# A two-helix minibinder against a coat protein-like domain

The binder covered a mostly helical surface, with methionines, leucines and aromatic rings bordered by arginines, on a Sulfolobus virus coat protein C-terminal domain-containing protein from Bacteria division WOR-3.

Target sequence: MSNINPAQRIAKWNAKYDTGRIKATLDELRDRMYMNVQSVFPMLTSMEEQVRQTLDADGVSVIQYPFYLSFGREVWARIRRGMSGNSLALEVATLVAKWTARGLSPSTLENVRFQVFNVSAPVGP

Starting 66-residue binder: MNDNYKLSREQFENSMDELEEIFEDVEYLAKKNPDVDIKEASKLLMEIEIAKMLVARQYLISLKKQ

Predicted structure:
Amino acid sequence: MSNINPAQRIAKWNAKYDTGRIKATLDELRDRMYMNVQSVFPMLTSMEEQVRQTLDADGVSVIQYPFYLSFGREVWARIRRGMSGNSLALEVATLVAKWTARGLSPSTLENVRFQVFNVSAPVGP
Amino acid sequence: MNDNYKLSREQFENSMDELEEIFEDVEYLAKKNPDVDIKEASKLLMEIEIAKMLVARQYLISLKKQ
Repeated sequence: MSNINPAQRIAKWNAKYDTGRIKATLDELRDRMYMNVQSVFPMLTSMEEQVRQTLDADGVSVIQYPFYLSFGREVWARIRRGMSGNSLALEVATLVAKWTARGLSPSTLENVRFQVFNVSAPVGP
Repeated sequence: MNDNYKLSREQFENSMDELEEIFEDVEYLAKKNPDVDIKEASKLLMEIEIAKMLVARQYLISLKKQ
């Protein structure tokens, strides 16, 4: 599990990747990312472009991308836990409010919600 | 079927597990190896996060069709 101490984790990674090929290791990891998920969906071959287009269209600076990606991480974590439909929509609305309070653009957060995740606005009584 | 990529729960979890493993590998390499190009590592970390978002989107689409 992830409770391995840091030295053991580094040793595991070094044994996994040849230490003399550090640059090749990053390129290999990128290739593995694309090849392993590409077989699931052809659209994954342009993954960066779709999210980047959403953020760029709203004028988000590259410095701010990690914050919007953190919002995205919180959304997909809920999806991974089994949330969907209106309960996901309600939770994502809470996340939009949270990140808006931290200084992110609510309109850009809503664009990520809709354009990237295809999560509808919540429906209430 | 052809407009419905049905991503099973198992396929979704396996894809997310692989992406998280790759993310952790990049993160540790960047922190512990001074020869790693930090700008390239940071770019790859962002690409992996984007990949996770899109895989989760496809899983949601599968649930709506299910």

All structures and binding effects here were computed, not measured. Each candidate was made from the parent, meaning the best design so far, and its changes were kept only if it outperformed that parent. Residues belong to the binder unless marked as the target's.

## The target's W76 and M33 helices

Candidate 1, M16->I/E20->D/K43->E/V55->T, was predicted to be strongly deleterious. M16 and E20, in the first helix, had both rested against target W76, while K43 only grazed target E48 and V55 had no steady partner. No reliable complex emerged, perhaps because branched isoleucine and shorter aspartate could not reach across the ring.

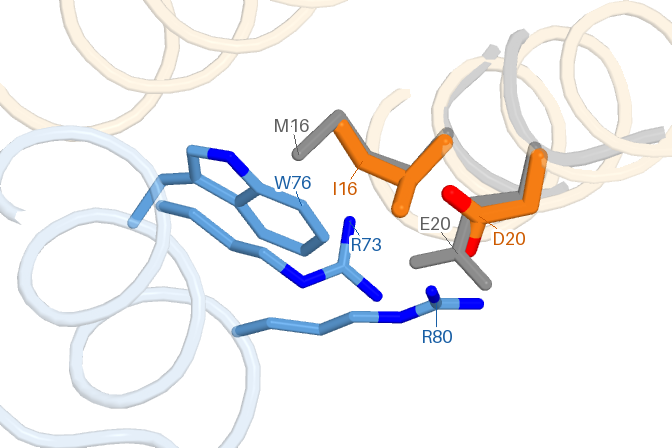
E20->D and M16->I on the parent's pose near target R73, W76 and R80, with old side chains gray, new ones orange and target residues blue. In every panel, a dashed line is a polar contact in that particular model; the text goes by what most predictions agree on, which may be fewer bonds.

With D35->R/K52->G, predicted affinity was far lower. Loop residue D35 had made no lasting contact, but K52, in the second helix, had leaned on target W76 despite the like charge of target R73 nearby. The binding mode became uncertain. Glycine would remove that packing and also tends to weaken helices.

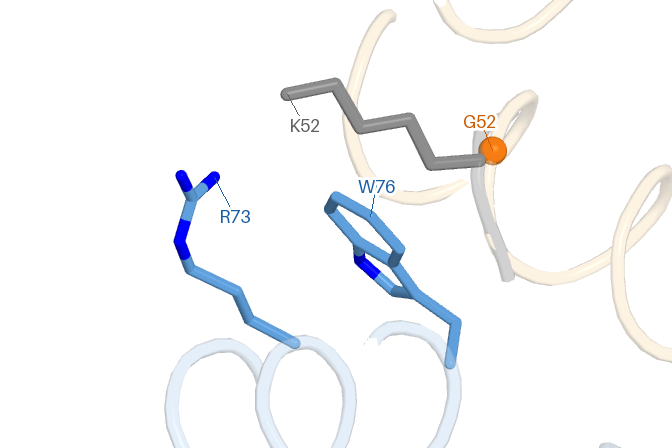
K52->G overlaid on the parent beside target R73 and W76.

L44->W/Q58->L underperformed badly in silico. In the second helix, L44 had nestled among target L29, R30 and M33, and Q58 had met target F41. This candidate could not be placed reliably; tryptophan may have been too large for the leucine's site.

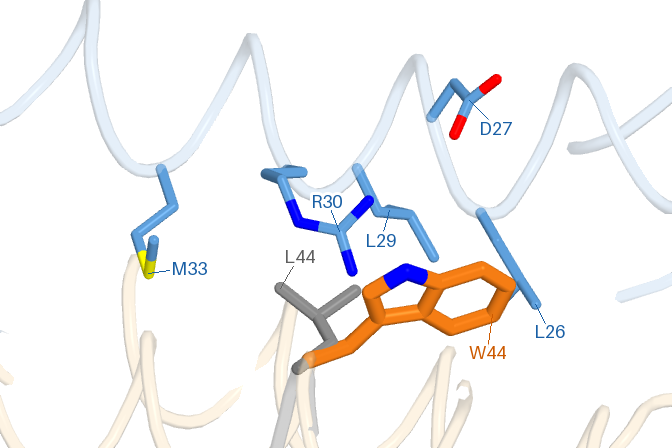
L44->W on the parent's pose among target L29, R30 and M33.

Candidate 4, L29->W/K43->H/I48->R/A56->R, was predicted to diminish binding sharply. K43 was peripheral, but L29 had touched target T25, I48 target M33, and A56 target W76 and I79. No dependable pose remained. Pushing arginines into nonpolar contacts was a plausible cause, as was the tryptophan's bulk.

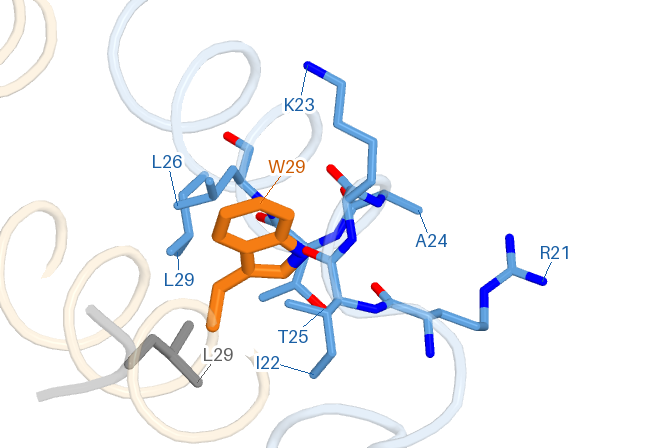
L29->W overlaid on the parent near target I22, T25 and L26.

## Around target I79 and F117

For K52->N/L60->F, predicted affinity fell steeply. K52 had lain against target W76, and L60, late in the second helix, against target I79, S84 and L88. The new contacts were unresolved, but asparagine lacks lysine's long aliphatic stem, and a rigid ring might have crowded the leucine's site.

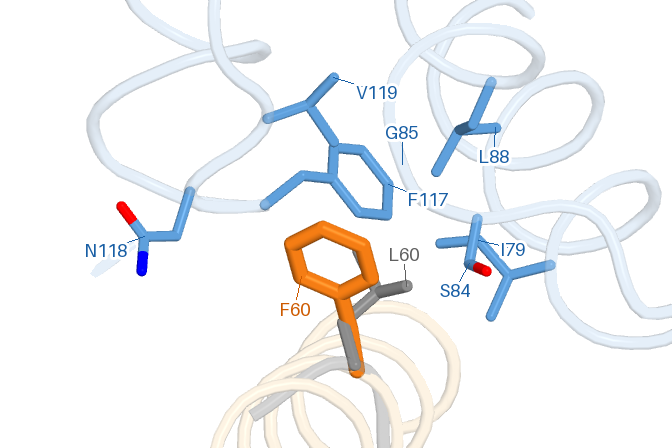
L60->F on the parent's pose near target I79, S84 and L88.

Y28->E/A56->V was predicted to be highly deleterious. Y28, in the first helix, had met target W13, and A56 had sat against target W76 and I79. No trustworthy complex was modelled. Losing the aromatic contact may have mattered, and the results with both valine and arginine suggested limited room at position 56, though neither was tested alone.

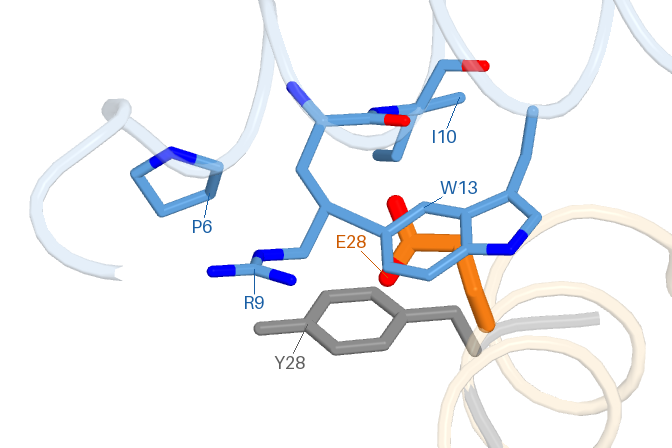
Y28->E overlaid on the parent near target I10 and W13.

Candidate 7, F12->N/V55->I, greatly underperformed the parent in silico. F12 had covered target I79 and R80, whereas V55 had no regular contact. The pose was uncertain, but a small polar amide would probably replace little of the ring's surface.

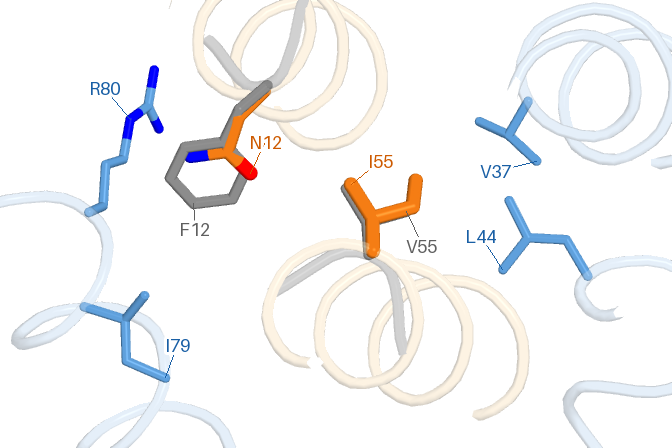
V55->I and F12->N on the parent's pose with target V37, L44, I79 and R80.

Predicted affinity was also much lower for F12->L/Q58->Y. These changes altered the contacts with target I79 and R80 and with target F41, respectively, and left no convincing pose. Leucine kept position 12 hydrophobic, hinting that ring shape mattered, although the larger residue at 58 could equally have been responsible.

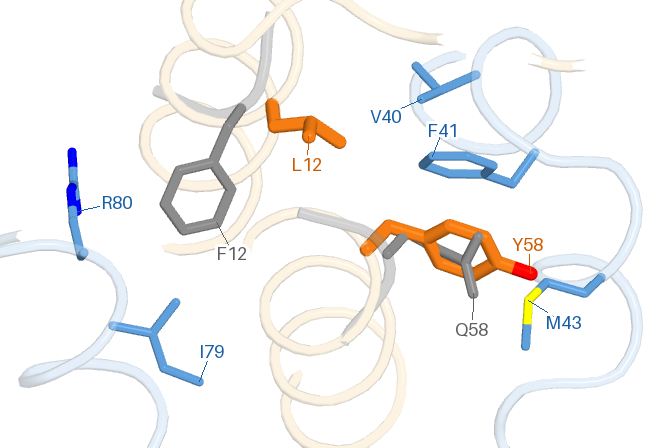
Q58->Y and F12->L overlaid on the parent near target F41, I79 and R80.

E18->L/R57->S was predicted to diminish binding severely. E18 had hydrogen-bonded to target N36, while R57 had bonded to the backbone of target V116 and lain along target F117. Placement became unreliable, plausibly because leucine's side chain cannot hydrogen-bond and serine lacks arginine's reach.

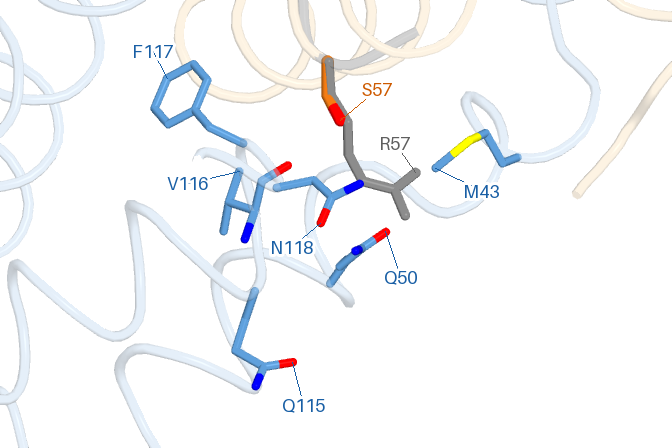
R57->S on the parent's pose beside target V116 and F117.

## Target R32, E48 and their neighbors

Candidate 10, N4->S/E47->Q, was predicted to be beneficial and became the parent. E47, in the second helix, had formed a salt bridge with target R30 but sat close to the negative target E48. Glutamine gave up the bridge, still touched target M33, and hydrogen-bonded to target E48. Trading repulsion for a hydrogen bond was the likely benefit, since position 4 had no steady contact before or after. Elsewhere, Y5 gained a bond to the backbone of target S39, and E20 left target W76.

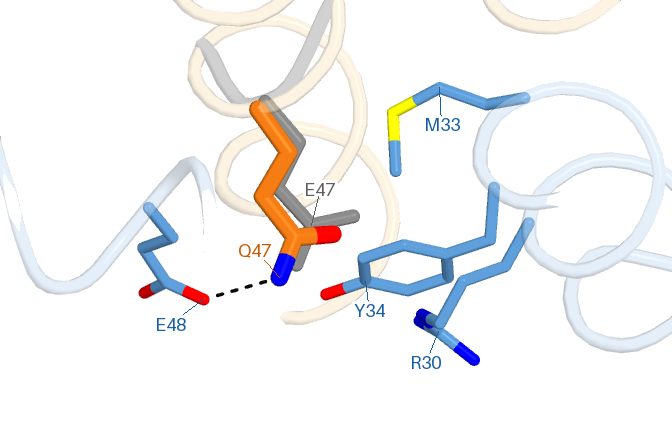
E47->Q among target R30, M33, Y34 and E48.

Y5->K/S15->H/D25->K/K52->M outperformed that parent in silico and was carried forward. M52 kept the contact with target W76 without placing a positive charge beside target R73. H15 retained serine's hydrogen bond to target N36, adding a backbone bond to it and packing against target N36 and V40. In the N-terminal loop, K5 paired backbones with target V40, giving up tyrosine's contacts with target S39 and P42.

K25, however, lost aspartate's salt bridges to target K16 and R32 and its hydrogen bond to target Y17, and put a like charge near target R32. The other changes may have covered a cost here.

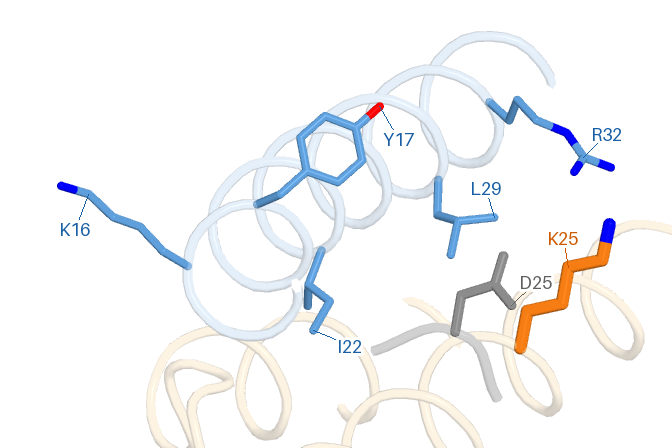
D25->K near target K16, Y17, L29 and R32.

For R9->N/E18->R/E49->A/V55->L, predicted affinity was far lower. R9 had bonded to the backbone of target R80, E18 to target R32 and N36, and E49 to target R73; V55 only brushed target F41. No credible pose survived. Removing salt bridges while setting an arginine opposite target R32 probably spoiled the charge match.

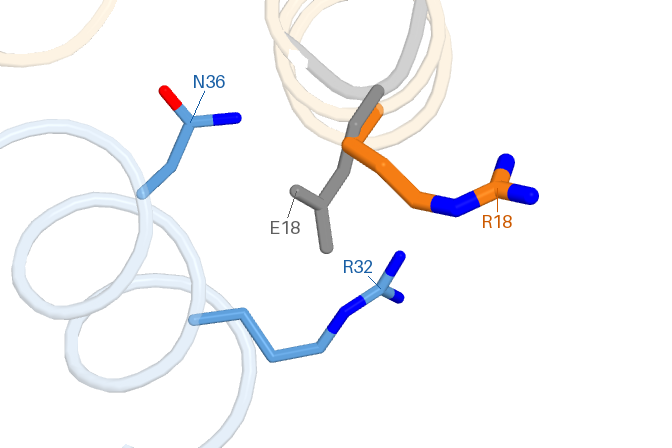
E18->R overlaid on the parent beside target R32 and N36.

## The target face along the second helix

Candidate 13, I50->P/M52->Q, was predicted to be very deleterious. I50 had fitted against target E48 and V51, and M52 against target W76. The complex was poorly defined. Proline likely disrupted the helix, while glutamine offered the tryptophan a more polar neighbor.

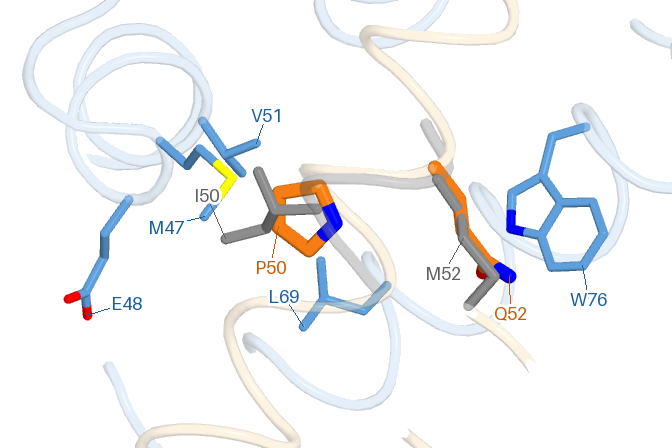
I50->P and M52->Q on the parent's pose near target E48, V51 and W76.

I38->K/M53->F underperformed by a wide margin in silico. M53 had reached target G72, V116 and F117; phenylalanine kept only V116 of these and touched target L69 instead. A flexible chain may suit that recess better than a ring. Position 38 engaged the target in neither form, though lysine could have disturbed the binder's own fold.

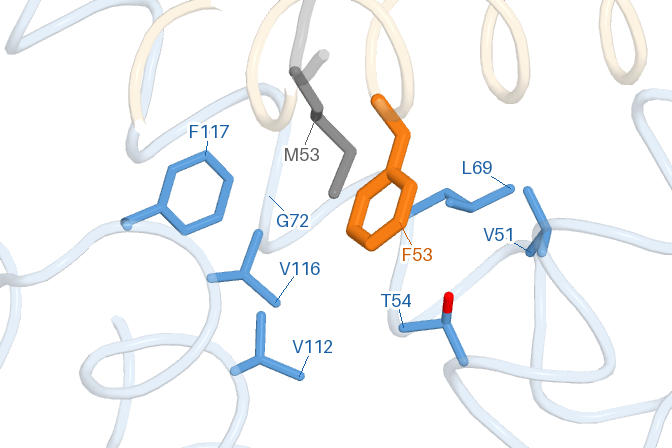
M53->F among target L69, G72, V116 and F117.

## Target arginines along the first helix

E13->I/I61->T was predicted to boost binding, and both changes were kept. I13 still lay against target R80, although glutamate's salt bridge was gone. Position 61 had no consistent partner either way, and D3 gained a contact with target M43. Isoleucine may suit the arginine's aliphatic stem, but the contacts did not clearly explain the gain.

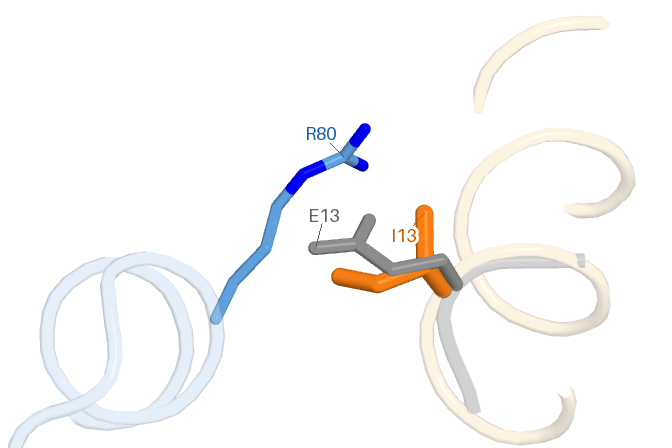
E13->I beside target R80.

With K25->R/K43->L, predicted affinity was lower, so the parent stayed. Arginine, like lysine, touched target L29 and remained near the positive target R32, while L43 lost a marginal contact with target E48. The cost may have been indirect: I22 lost target M33, I50 lost target E48, and Q47 lost a hydrogen bond to target Y34.

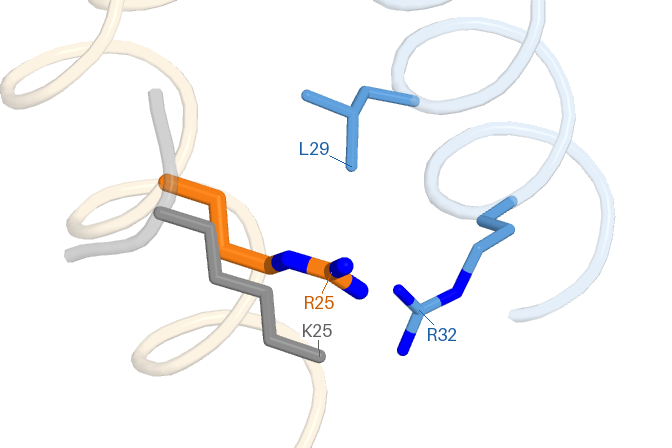
K25->R near target L29 and R32.

## The whole interface

The best design carried N4->S/Y5->K/E13->I/S15->H/D25->K/E47->Q/K52->M/I61->T. It far outperformed the starting binder in silico, with a confidently modelled interface.

Final sequence: MNDSKKLSREQFINHMDELEEIFEKVEYLAKKNPDVDIKEASKLLMQIEIAMMLVARQYLTSLKKQ

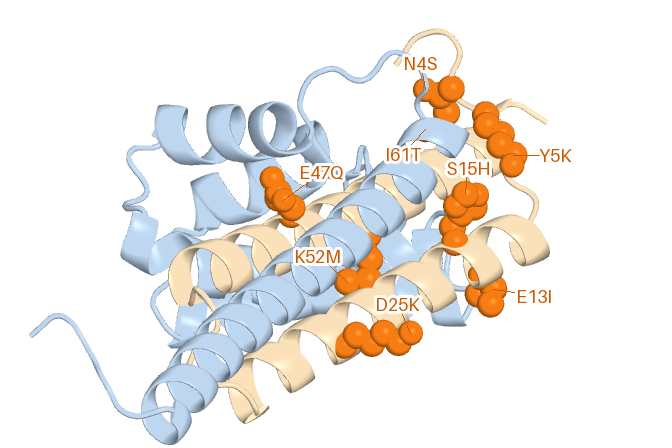
The final complex, with the target pale blue, the binder pale orange and side chains that differ from the start as orange spheres.

Because changes always came in groups, preferences at single positions remain inferences. The predictions favored a nonpolar core: F12, M16, M52, a small A56 and L60 around target W76 and I79; L44 and I48 along target L29 and M33; I50 against target V51; and flexible M53 beside target F117.

Around that core, they favored neutral Q47 next to target E48, H15 at target N36, acidic E18 and E49 facing target R32 and R73, and long R57 by target F117. They argued against glycine or proline in the second helix, extra bulk or charge in snug nonpolar sites, and shorter side chains over target W76.